# An antibody Fv against ribosomal protein bS18A

An arginine on a helix of bS18A, a small ribosomal subunit protein from Streptomyces griseus subsp. griseus, reaches between the domains of the starting Fv and pairs with acidic side chains from both. None of the binders here has been made or assayed, so every structure and every effect on binding is a prediction.

Target: MARQQEPRKPFKSRPNPLDAAEITYIDYKDTDLLRRFVSDRGKIRGRRVTRISARQQRQVAAAIKNAREMALLPYTGSPAGT

Starting Fv: VH: QVQLQESGPGLVKPSETLSLTCTVSGFSVTTRFLHWVRQAPGKGLEWLGVIDIIRLITYNTPFTSRLTISVDTSKNQFSLKLSSVTAADTAVYYCARRLYGAFDHWGQGTLVTVSS VL: EIVLTQSPDFQSVTPKEKVTITCRASQSVFIFLHWYQQKPDQSPKLLIKHISELDSGIPSRFSGSGSGTDFTLTINSLEAEDAATYYCQQSRHEQSTFGQGTKLEIK

Computed backbone of the complex, before any changes:
């Protein structure tokens, strides 16, 4: 599966994507959402890249860890994590 | 109320670029995962690609060299361009929203015919 | 790529009968298996998500079951309006794949 970023115009700031989507609960079964916060090597992306709040980052990290335990997402270093 | 609608030319010549736009209402294109899916006449459904809420785009592997997906947030639209088309690209093209893995809303579809 | 294989490809059915359609995945899709109905010249319509959860407004005669790689869509008492093509779809990964479809026609 091939991934690329959309070409982007300059912005003054980018909105918090979770706030913009009105997402207040981070469901560990929502693997589409969680995969956006995980790198190609399975590491949880930092807040500079994700642009979400510290509270949201903790919720996302907890949901990713739960998803890994349920075998919905791979652990770090797995090639299936893409 | 949620609605997606495809628009664009119904006829495209071989080797040219197919270009379609999906106009979205009832939600913002920035808040959901938006997909393109196509269906050749009499055939099954084929996933083409997605743009996600952090603006990452993923293409189905066979299309990576020909397919471009983009978004225009000011018009609440997202678009598909498929270059170097052949008769094999004749299909009904759908835009769709995916939530929790399921495509819960689809556009009405638009037939694009590739013919001389 | 996860390949979904439906069975049968086509079935001629009688109203009021129970109809069963199967979907087999080439590898586990866990809970990420969904079903769609498509009538001629219409967009696909979501019927069932996550194996067995009926989408809003779907009649209770439709049900889904299965796990892992083997899944079943059941129509308990077929009605004439159920003549359509049915697709399974997996979303275990970002790229979705669809089964080849099962066409139901009324005898």
């Amino acid at each position: 599966m091939a991934r690329q970023q959309e070409p982007r115009k300059p912005f003054k700031s980018r909105p918090n994507p979770l706030d913009a989507a009105e997402i207040t609960y981070i469901d560990y079964k929502d693997t589409d959402l969680l995969r956006r916060f995980v790198s190609d090597r399975g590491k949880i992306r930092g807040r500079r890249v994700t642009r979400i709040s510290a509270r949201q980052q903790r919720q996302v990290a907890a949901a990713i860890k739960n998803a890994r335990e349920m075998a919905l997402l791979p652990y770090t270093g797995s090639p299936a994590g893409t | 109320q949620v609605q997606l609608q495809e628009s664009g030319p119904g006829l495209v010549k071989p080797s040219e670029t197919l270009s379609l736009t999906c106009t979205v209402s009832g939600f913002s294109v920035t808040t959901r995962f938006l997909h393109w899916v196509r269906q050749a006449p009499g055939k099954g459904l084929e996933w083409l690609g997605v743009i996600d809420i952090i603006r990452l785009i993923t293409y189905n592997t066979p299309f990576t060299s020909r397919l471009t997906i983009s978004v225009d947030t000011s018009k609440n639209q997202f678009s598909l361009k498929l270059s170097s088309v052949t008769a094999a690209d004749t299909a009904v093209y759908y835009c769709a929203r995916r939530l929790y893995g399921a495509f819960d809303h689809w556009g009405q579809g638009t037939l694009v015919t590739v013919s001389s | 790529e996860i390949v979904l294989t439906q069975s049968p490809d086509f079935q001629s059915v009688t109203p009021k009968e129970k109809v069963t359609i199967t979907c087999r995945a080439s590898q586990s899709v866990f809970i990420f298996l969904h079903w769609y109905q498509q009538k001629p010249d219409q967009s696909p319509k979501l019927l069932i998500k996550h194996i067995s959860e009926l989408d809003s407004g779907i009649p209770s005669r439709f049900s889904g079951s299965g796990s892992g790689t083997d899944f079943t869509l059941t129509i308990n008492s077929l009605e004439a309006e159920d003549a359509a093509t049915y697709y399974c779809q997996q979303s275990r990964h970002e790229q979705s794949t669809f089964g080849q479809g099962t066409k139901l026609e009324i005898k």

Antibody residues are marked HC (heavy chain) or LC (light chain) and numbered sequentially along each chain. Unmarked residues belong to the target.

The arginine is Arg36, and its partners are HC Asp52 and LC Glu94. A helical turn away, Asp32 pairs with HC Arg98, while CDR-H2 runs alongside the target's N-terminal tail. Each design is made from the parent, meaning the best design so far, and compared with it.

## The charged helix and the N-terminal tail

The first design is HC R55G + HC R98Q + LC E94L. The original residues form salt bridges with Glu6, Asp32 and Arg36, respectively. Predicted binding is sharply reduced, and the Fv cannot be placed reliably on the target. Losing so much charge pairing is the likely cause, though the share of each substitution is unknown.

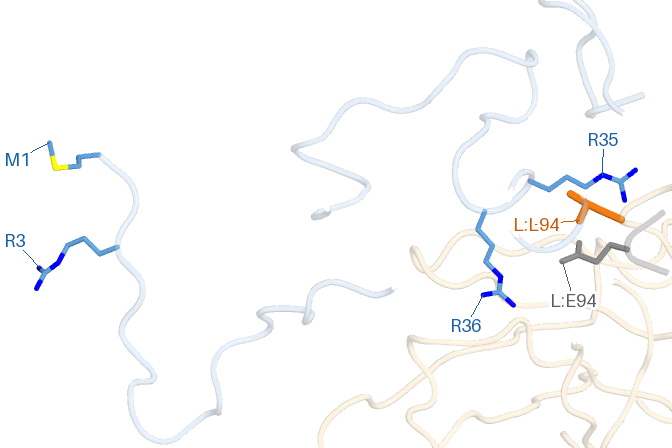
LC E94L beside Met1, Arg3, Arg35 and Arg36, with the old side chain gray, the new one orange and target residues blue. Throughout, dashed lines are the polar contacts of just the one model drawn; the text goes by what most predictions agree on, which may be fewer bonds.

In HC T31L + HC G101Y + LC H93E, the CDR-H1 threonine being replaced rests on Ala20 and Ala21, the CDR-H3 glycine grazes Asp32, and the CDR-L3 histidine grazes Arg35. The design ranks far worse and gives no trustworthy pose. A tyrosine may not fit where the glycine sits, but that is only a guess.

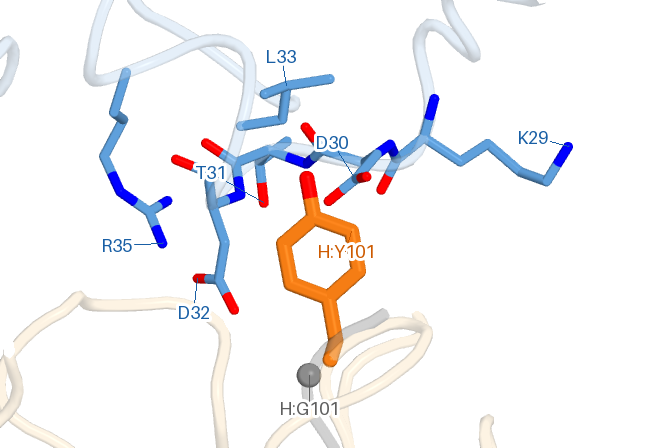
HC G101Y, laid onto the parent's pose, beside Lys29 through Leu33 and Arg35.

HC F33K + HC R98Y + HC Y100H changes the phenylalanine lying on Asp32, Leu33 and Arg36, the arginine paired with Asp32, and the CDR-H3 tyrosine against Asp27 and Asp30. Computed binding goes down steeply, leaving no dependable structure. Plausibly, a lysine near Leu33 and Arg36 is unwelcome, and Asp32 misses its countercharge.

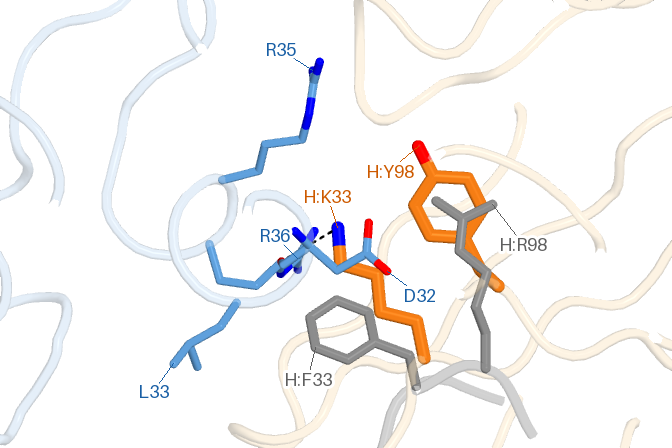
HC F33K + HC R98Y with Asp32, Leu33, Arg35 and Arg36.

Along the tail comes HC R55G + HC I57T + LC Q95P. HC Arg55 and HC Ile57 make backbone hydrogen bonds with Glu6 and Gln4, respectively, and LC Gln95 brushes Met1. This ranks far worse, with the pose unresolved. Glycine loosens a backbone and proline constrains it, so altered loop shapes may add to the loss of the Glu6 salt bridge.

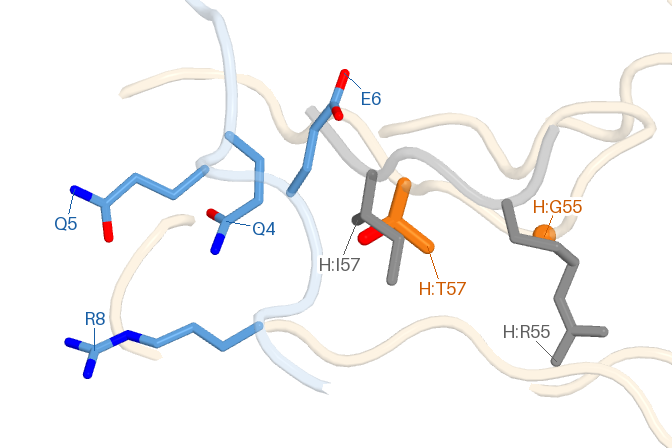
HC I57T + HC R55G alongside Gln4, Gln5, Glu6 and Arg8.

## Leu72 and the loop around Lys29

LC F32L trims a CDR-L1 side chain that lies against Thr31 and Leu72. Predicted binding is improved, and this becomes the parent. The leucine keeps Leu72 and releases Thr31. Elsewhere LC Phe30 reaches Pro74, while HC Thr31 leaves Ala21, HC Ile54 leaves Arg36 and HC Ile57 leaves Glu6. A smaller hydrophobe may seat more comfortably, although the contacts alone do not explain the gain.

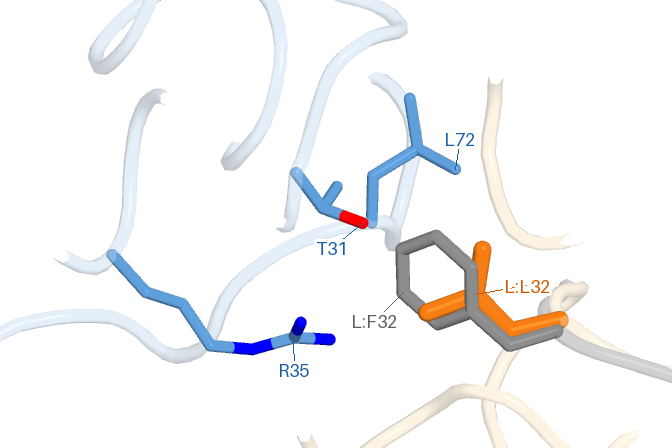
LC F32L near Thr31, Arg35 and Leu72, with the old binder laid onto the new pose.

Next is HC Y100Q + LC I31F + LC S91E. In the parent, HC Tyr100 hydrogen-bonds to Asp27 and covers Lys29 and Asp30, LC Ile31 touches Leu72, and the LC Ser91 backbone bonds to Arg35. Predicted binding is greatly reduced, and no reliable pose emerges. Lost packing, added bulk or a partly buried carboxylate could each be responsible.

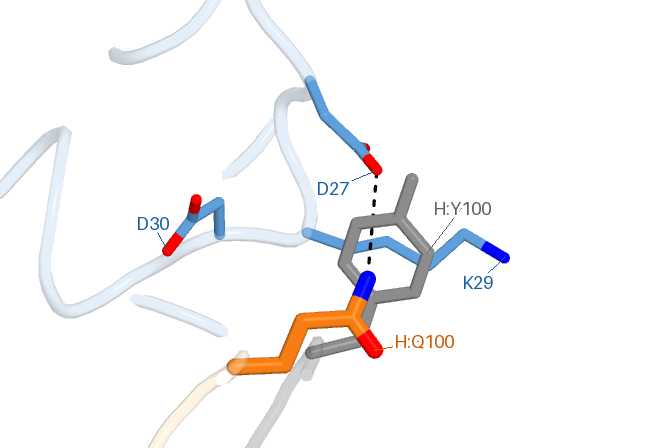
HC Y100Q facing Asp27, Lys29 and Asp30.

HC F33W + HC I54F + HC Y100V replaces the same tyrosine, along with the phenylalanine on Asp32 and Leu33 and the CDR-H2 isoleucine on Pro17. The design ranks better, and all three substitutions carry forward. HC Trp33 and HC Val100 keep their predecessors' packing partners, though the Asp27 hydrogen bond goes, and HC Phe54 spans Pro17, Arg36 and Phe37.

The pose also shifts. LC Ile31 moves from Leu72 to Lys29, joined there by LC His50, and HC Thr31 regains Ala21. LC Phe30 leaves Pro74, and HC Arg98 is no longer close to the like-charged Arg35. Broader packing and less repulsion may both help, but no one substitution can take the credit.

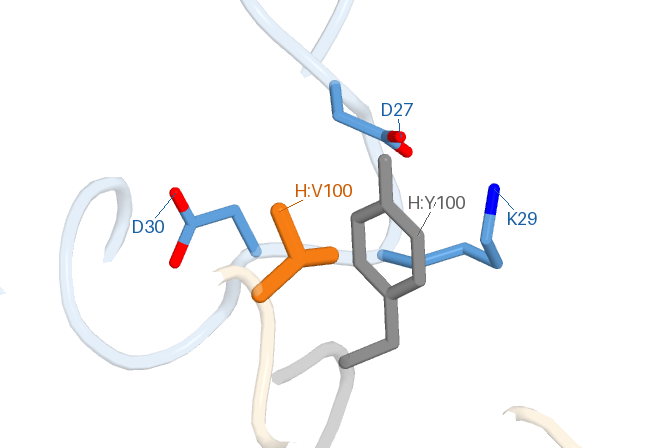
HC Y100V facing Asp27, Lys29 and Asp30.

## Asp32 and the light-chain rim

LC H93R changes a histidine that only skims Arg35. Predicted binding is essentially unchanged, and the parent stays. The arginine makes the same glancing contact, probably too peripheral for its charge to matter.

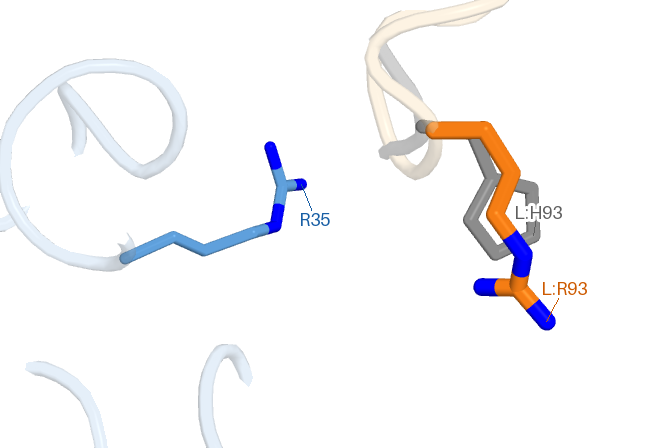
LC H93R next to Arg35.

HC W33F + HC T58L + HC R98K alters the ring on Asp32 and Leu33, a threonine just reaching Met1, and the partner of Asp32. It ranks about level with the parent and is not kept. HC Phe33 covers the same residues, HC Lys98 preserves the salt bridge, HC Leu58 brushes Ala2, and LC Glu94 now leans on Arg35. Either ring and either cation appear to serve, unless opposing effects cancel.

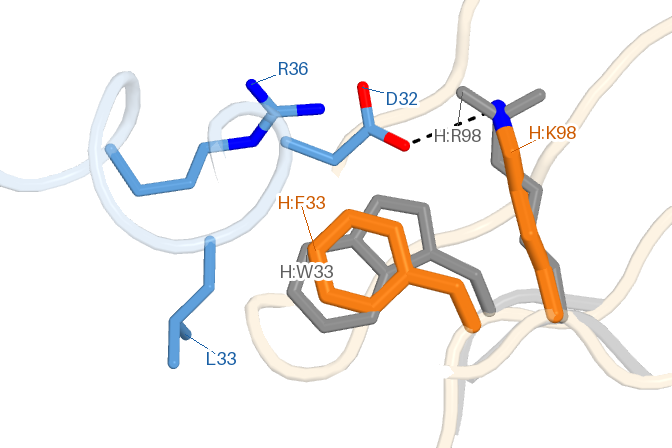
HC W33F + HC R98K with Asp32, Leu33 and Arg36.

In HC Y59Q + LC F30W + LC H50W, the original tyrosine has no stable contact, the phenylalanine sits on Ala71 and Leu72, and the CDR-L2 histidine meets Lys29. Computed binding goes down. Yet LC Trp30 adds Leu73 and a hydrogen bond to the Ala71 backbone, LC Trp50 retains Lys29, and HC Gln59 skims the tail. HC Val100 does lose Asp27, so the larger rings may disturb neighboring packing. Extra contacts need not mean a better design.

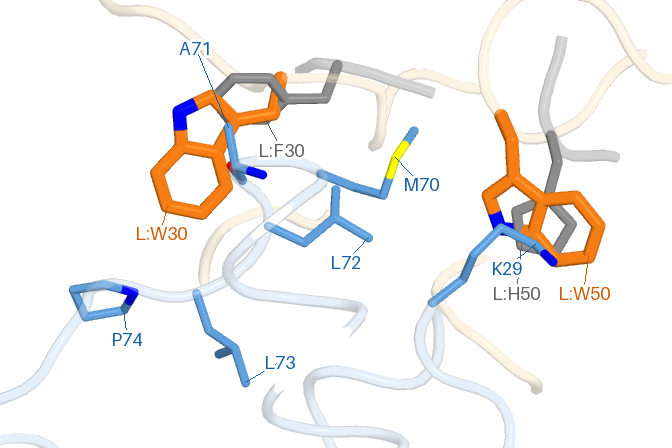
LC F30W + LC H50W with Lys29 and Met70 through Pro74.

HC R55G + HC G101P + LC S91M involves residues that touch only lightly in this parent: the arginine at Gln5, the glycine at Asp32, and the serine at Thr31 and Arg35. The design ranks far worse and has no credible pose. Such faint contacts cannot explain the drop, which may instead reflect loop distortion or crowding.

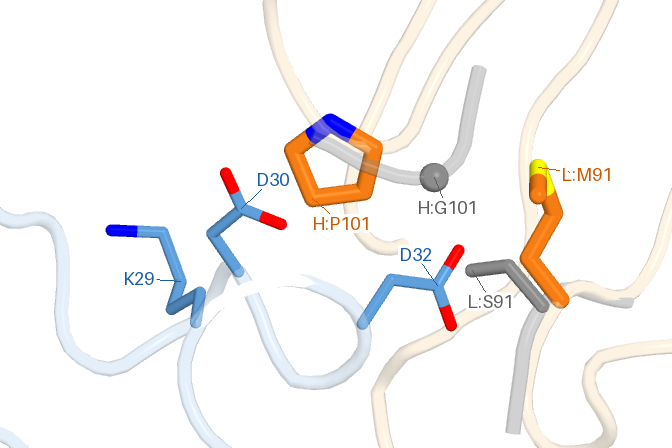
LC S91M + HC G101P near Lys29, Asp30 and Asp32.

## Around Arg35 and Arg36

HC R55K changes only the CDR-H2 arginine that grazes Gln5. Computed binding holds about steady, and the parent is retained. The lysine finds no lasting contact, suggesting that this pose depends little on that touch with the tail. Whether glycine alone would be tolerated remains open.

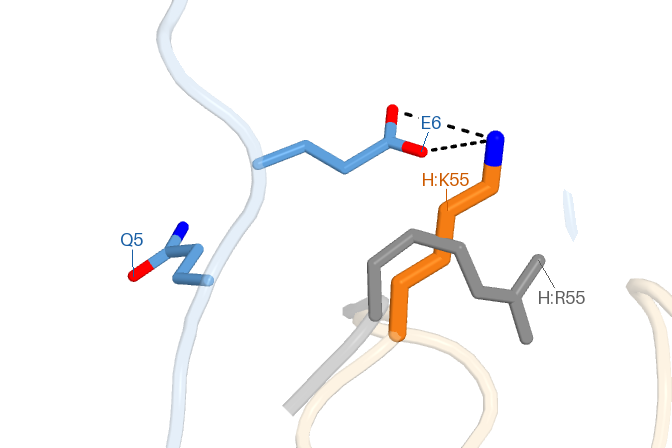
HC R55K near Gln5 and Glu6.

LC E94W replaces the CDR-L3 glutamate paired with Arg36. Predicted binding is reduced. The salt bridge disappears, the pose shifts, and the tryptophan merely brushes Arg35. Because the substitution stands alone, it is good evidence that this position favors an acid over a hydrophobe, consistent with the earlier design containing LC E94L.

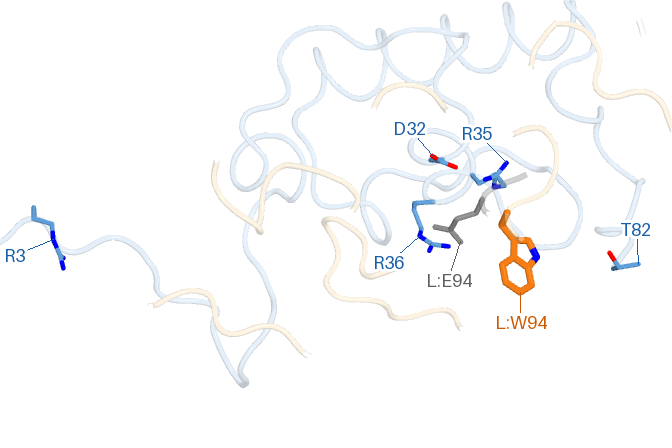
LC E94W among Arg3, Asp32, Arg35, Arg36 and Thr82.

HC R98K + LC F30A + LC R92I changes the partner of Asp32, the ring on Ala71 and Leu72, and an arginine whose backbone bonds to Arg35. Computed binding goes up, making this the new parent. HC Lys98 keeps the salt bridge, LC Ile92 keeps the backbone bond, and LC Ala30 only skims Met70 through Leu72. Removing a positive charge near Arg35 may help, as may less bulk at the rim. HC R98K has already appeared in a neutral design, which points toward the light chain without proving it.

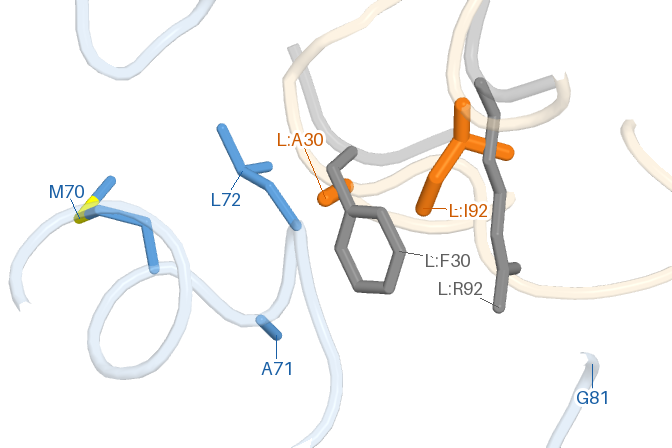
LC R92I + LC F30A with Met70, Ala71, Leu72 and Gly81.

In HC T30N + HC L56H + HC V100Y, the outgoing threonine grazes Ala20 and Ala21, the leucine lies against Arg36, and the valine covers Asp27, Lys29 and Asp30. The design ranks worse. HC His56 gains a hydrogen bond to Arg36, but HC Asn30 brushes only Ala21 and HC Tyr100 misses Lys29. Valine may fit this pose better, although position 100 never changes on its own.

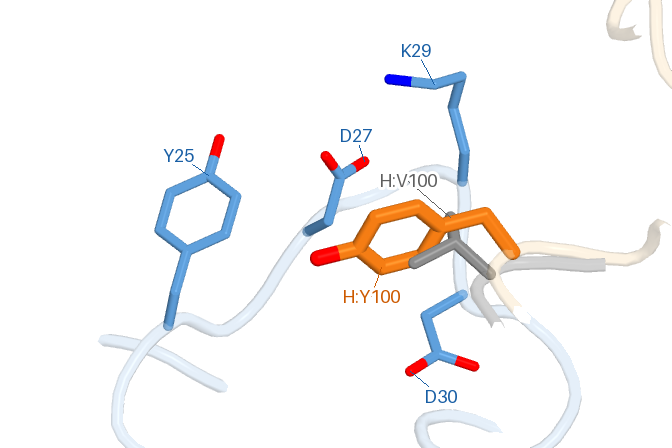
HC V100Y beside Tyr25, Asp27, Lys29 and Asp30.

HC L56I swaps the leucine against Arg36 for its isomer. The ranking hardly moves, so the leucine stays. Isoleucine holds Arg36 and adds Gln5, again suggesting that a touch on the tail counts for little in this pose.

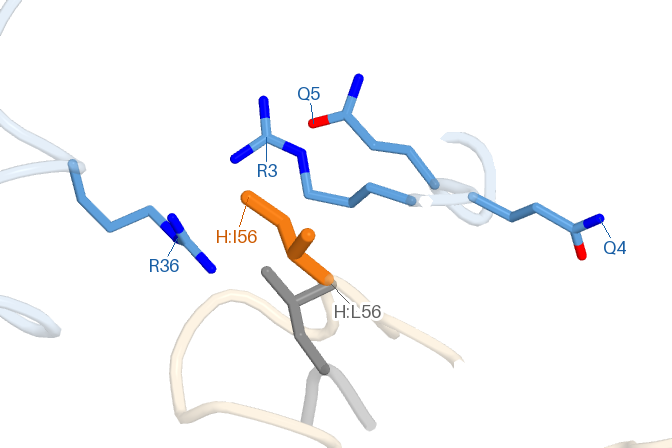
HC L56I with Arg3, Gln4, Gln5 and Arg36.

## The whole interface

The best design carries HC F33W + HC I54F + HC R98K + HC Y100V + LC F30A + LC F32L + LC R92I. It ranks far better than the start, and its interface is predicted with moderate confidence.

Final Fv: VH: QVQLQESGPGLVKPSETLSLTCTVSGFSVTTRWLHWVRQAPGKGLEWLGVIDIFRLITYNTPFTSRLTISVDTSKNQFSLKLSSVTAADTAVYYCARKLVGAFDHWGQGTLVTVSS VL: EIVLTQSPDFQSVTPKEKVTITCRASQSVAILLHWYQQKPDQSPKLLIKHISELDSGIPSRFSGSGSGTDFTLTINSLEAEDAATYYCQQSIHEQSTFGQGTKLEIK

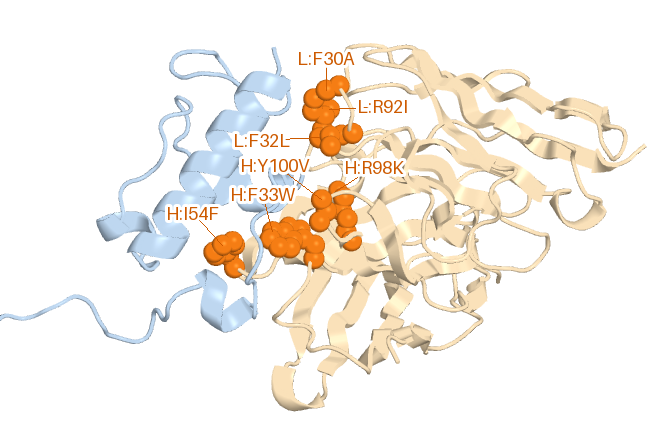
The final complex, with the target pale blue, the binder pale orange and side chains that differ from the start as orange spheres.

The predictions favor a binder that matches the charges on the helix: acids at HC 52 and LC 94 for Arg36, and lysine or arginine at HC 98 for Asp32. Arg35 is held by the backbone of LC 92, where a neutral side chain serves.

Around these charges, the favored designs place an aromatic ring at HC 33 over Asp32 and Leu33, phenylalanine at HC 54 against Pro17, Arg36 and Phe37, and leucine or isoleucine at HC 56. Modest hydrophobes suit the flanking loops, with valine at HC 100 and leucine at LC 32, while LC Ile31 and LC His50 help cover Lys29. Among the retained substitutions, only LC F32L is shown to help by itself.

The clearest thing to avoid is trading the LC 94 acid for a bulky hydrophobe. Less certainly, since the substitutions come in groups, the predictions also disfavor an uncharged HC 98, lysine at HC 33, tryptophans at LC 30 and LC 50, glycine at HC 55, and larger residues in place of HC Gly101 or LC Ser91.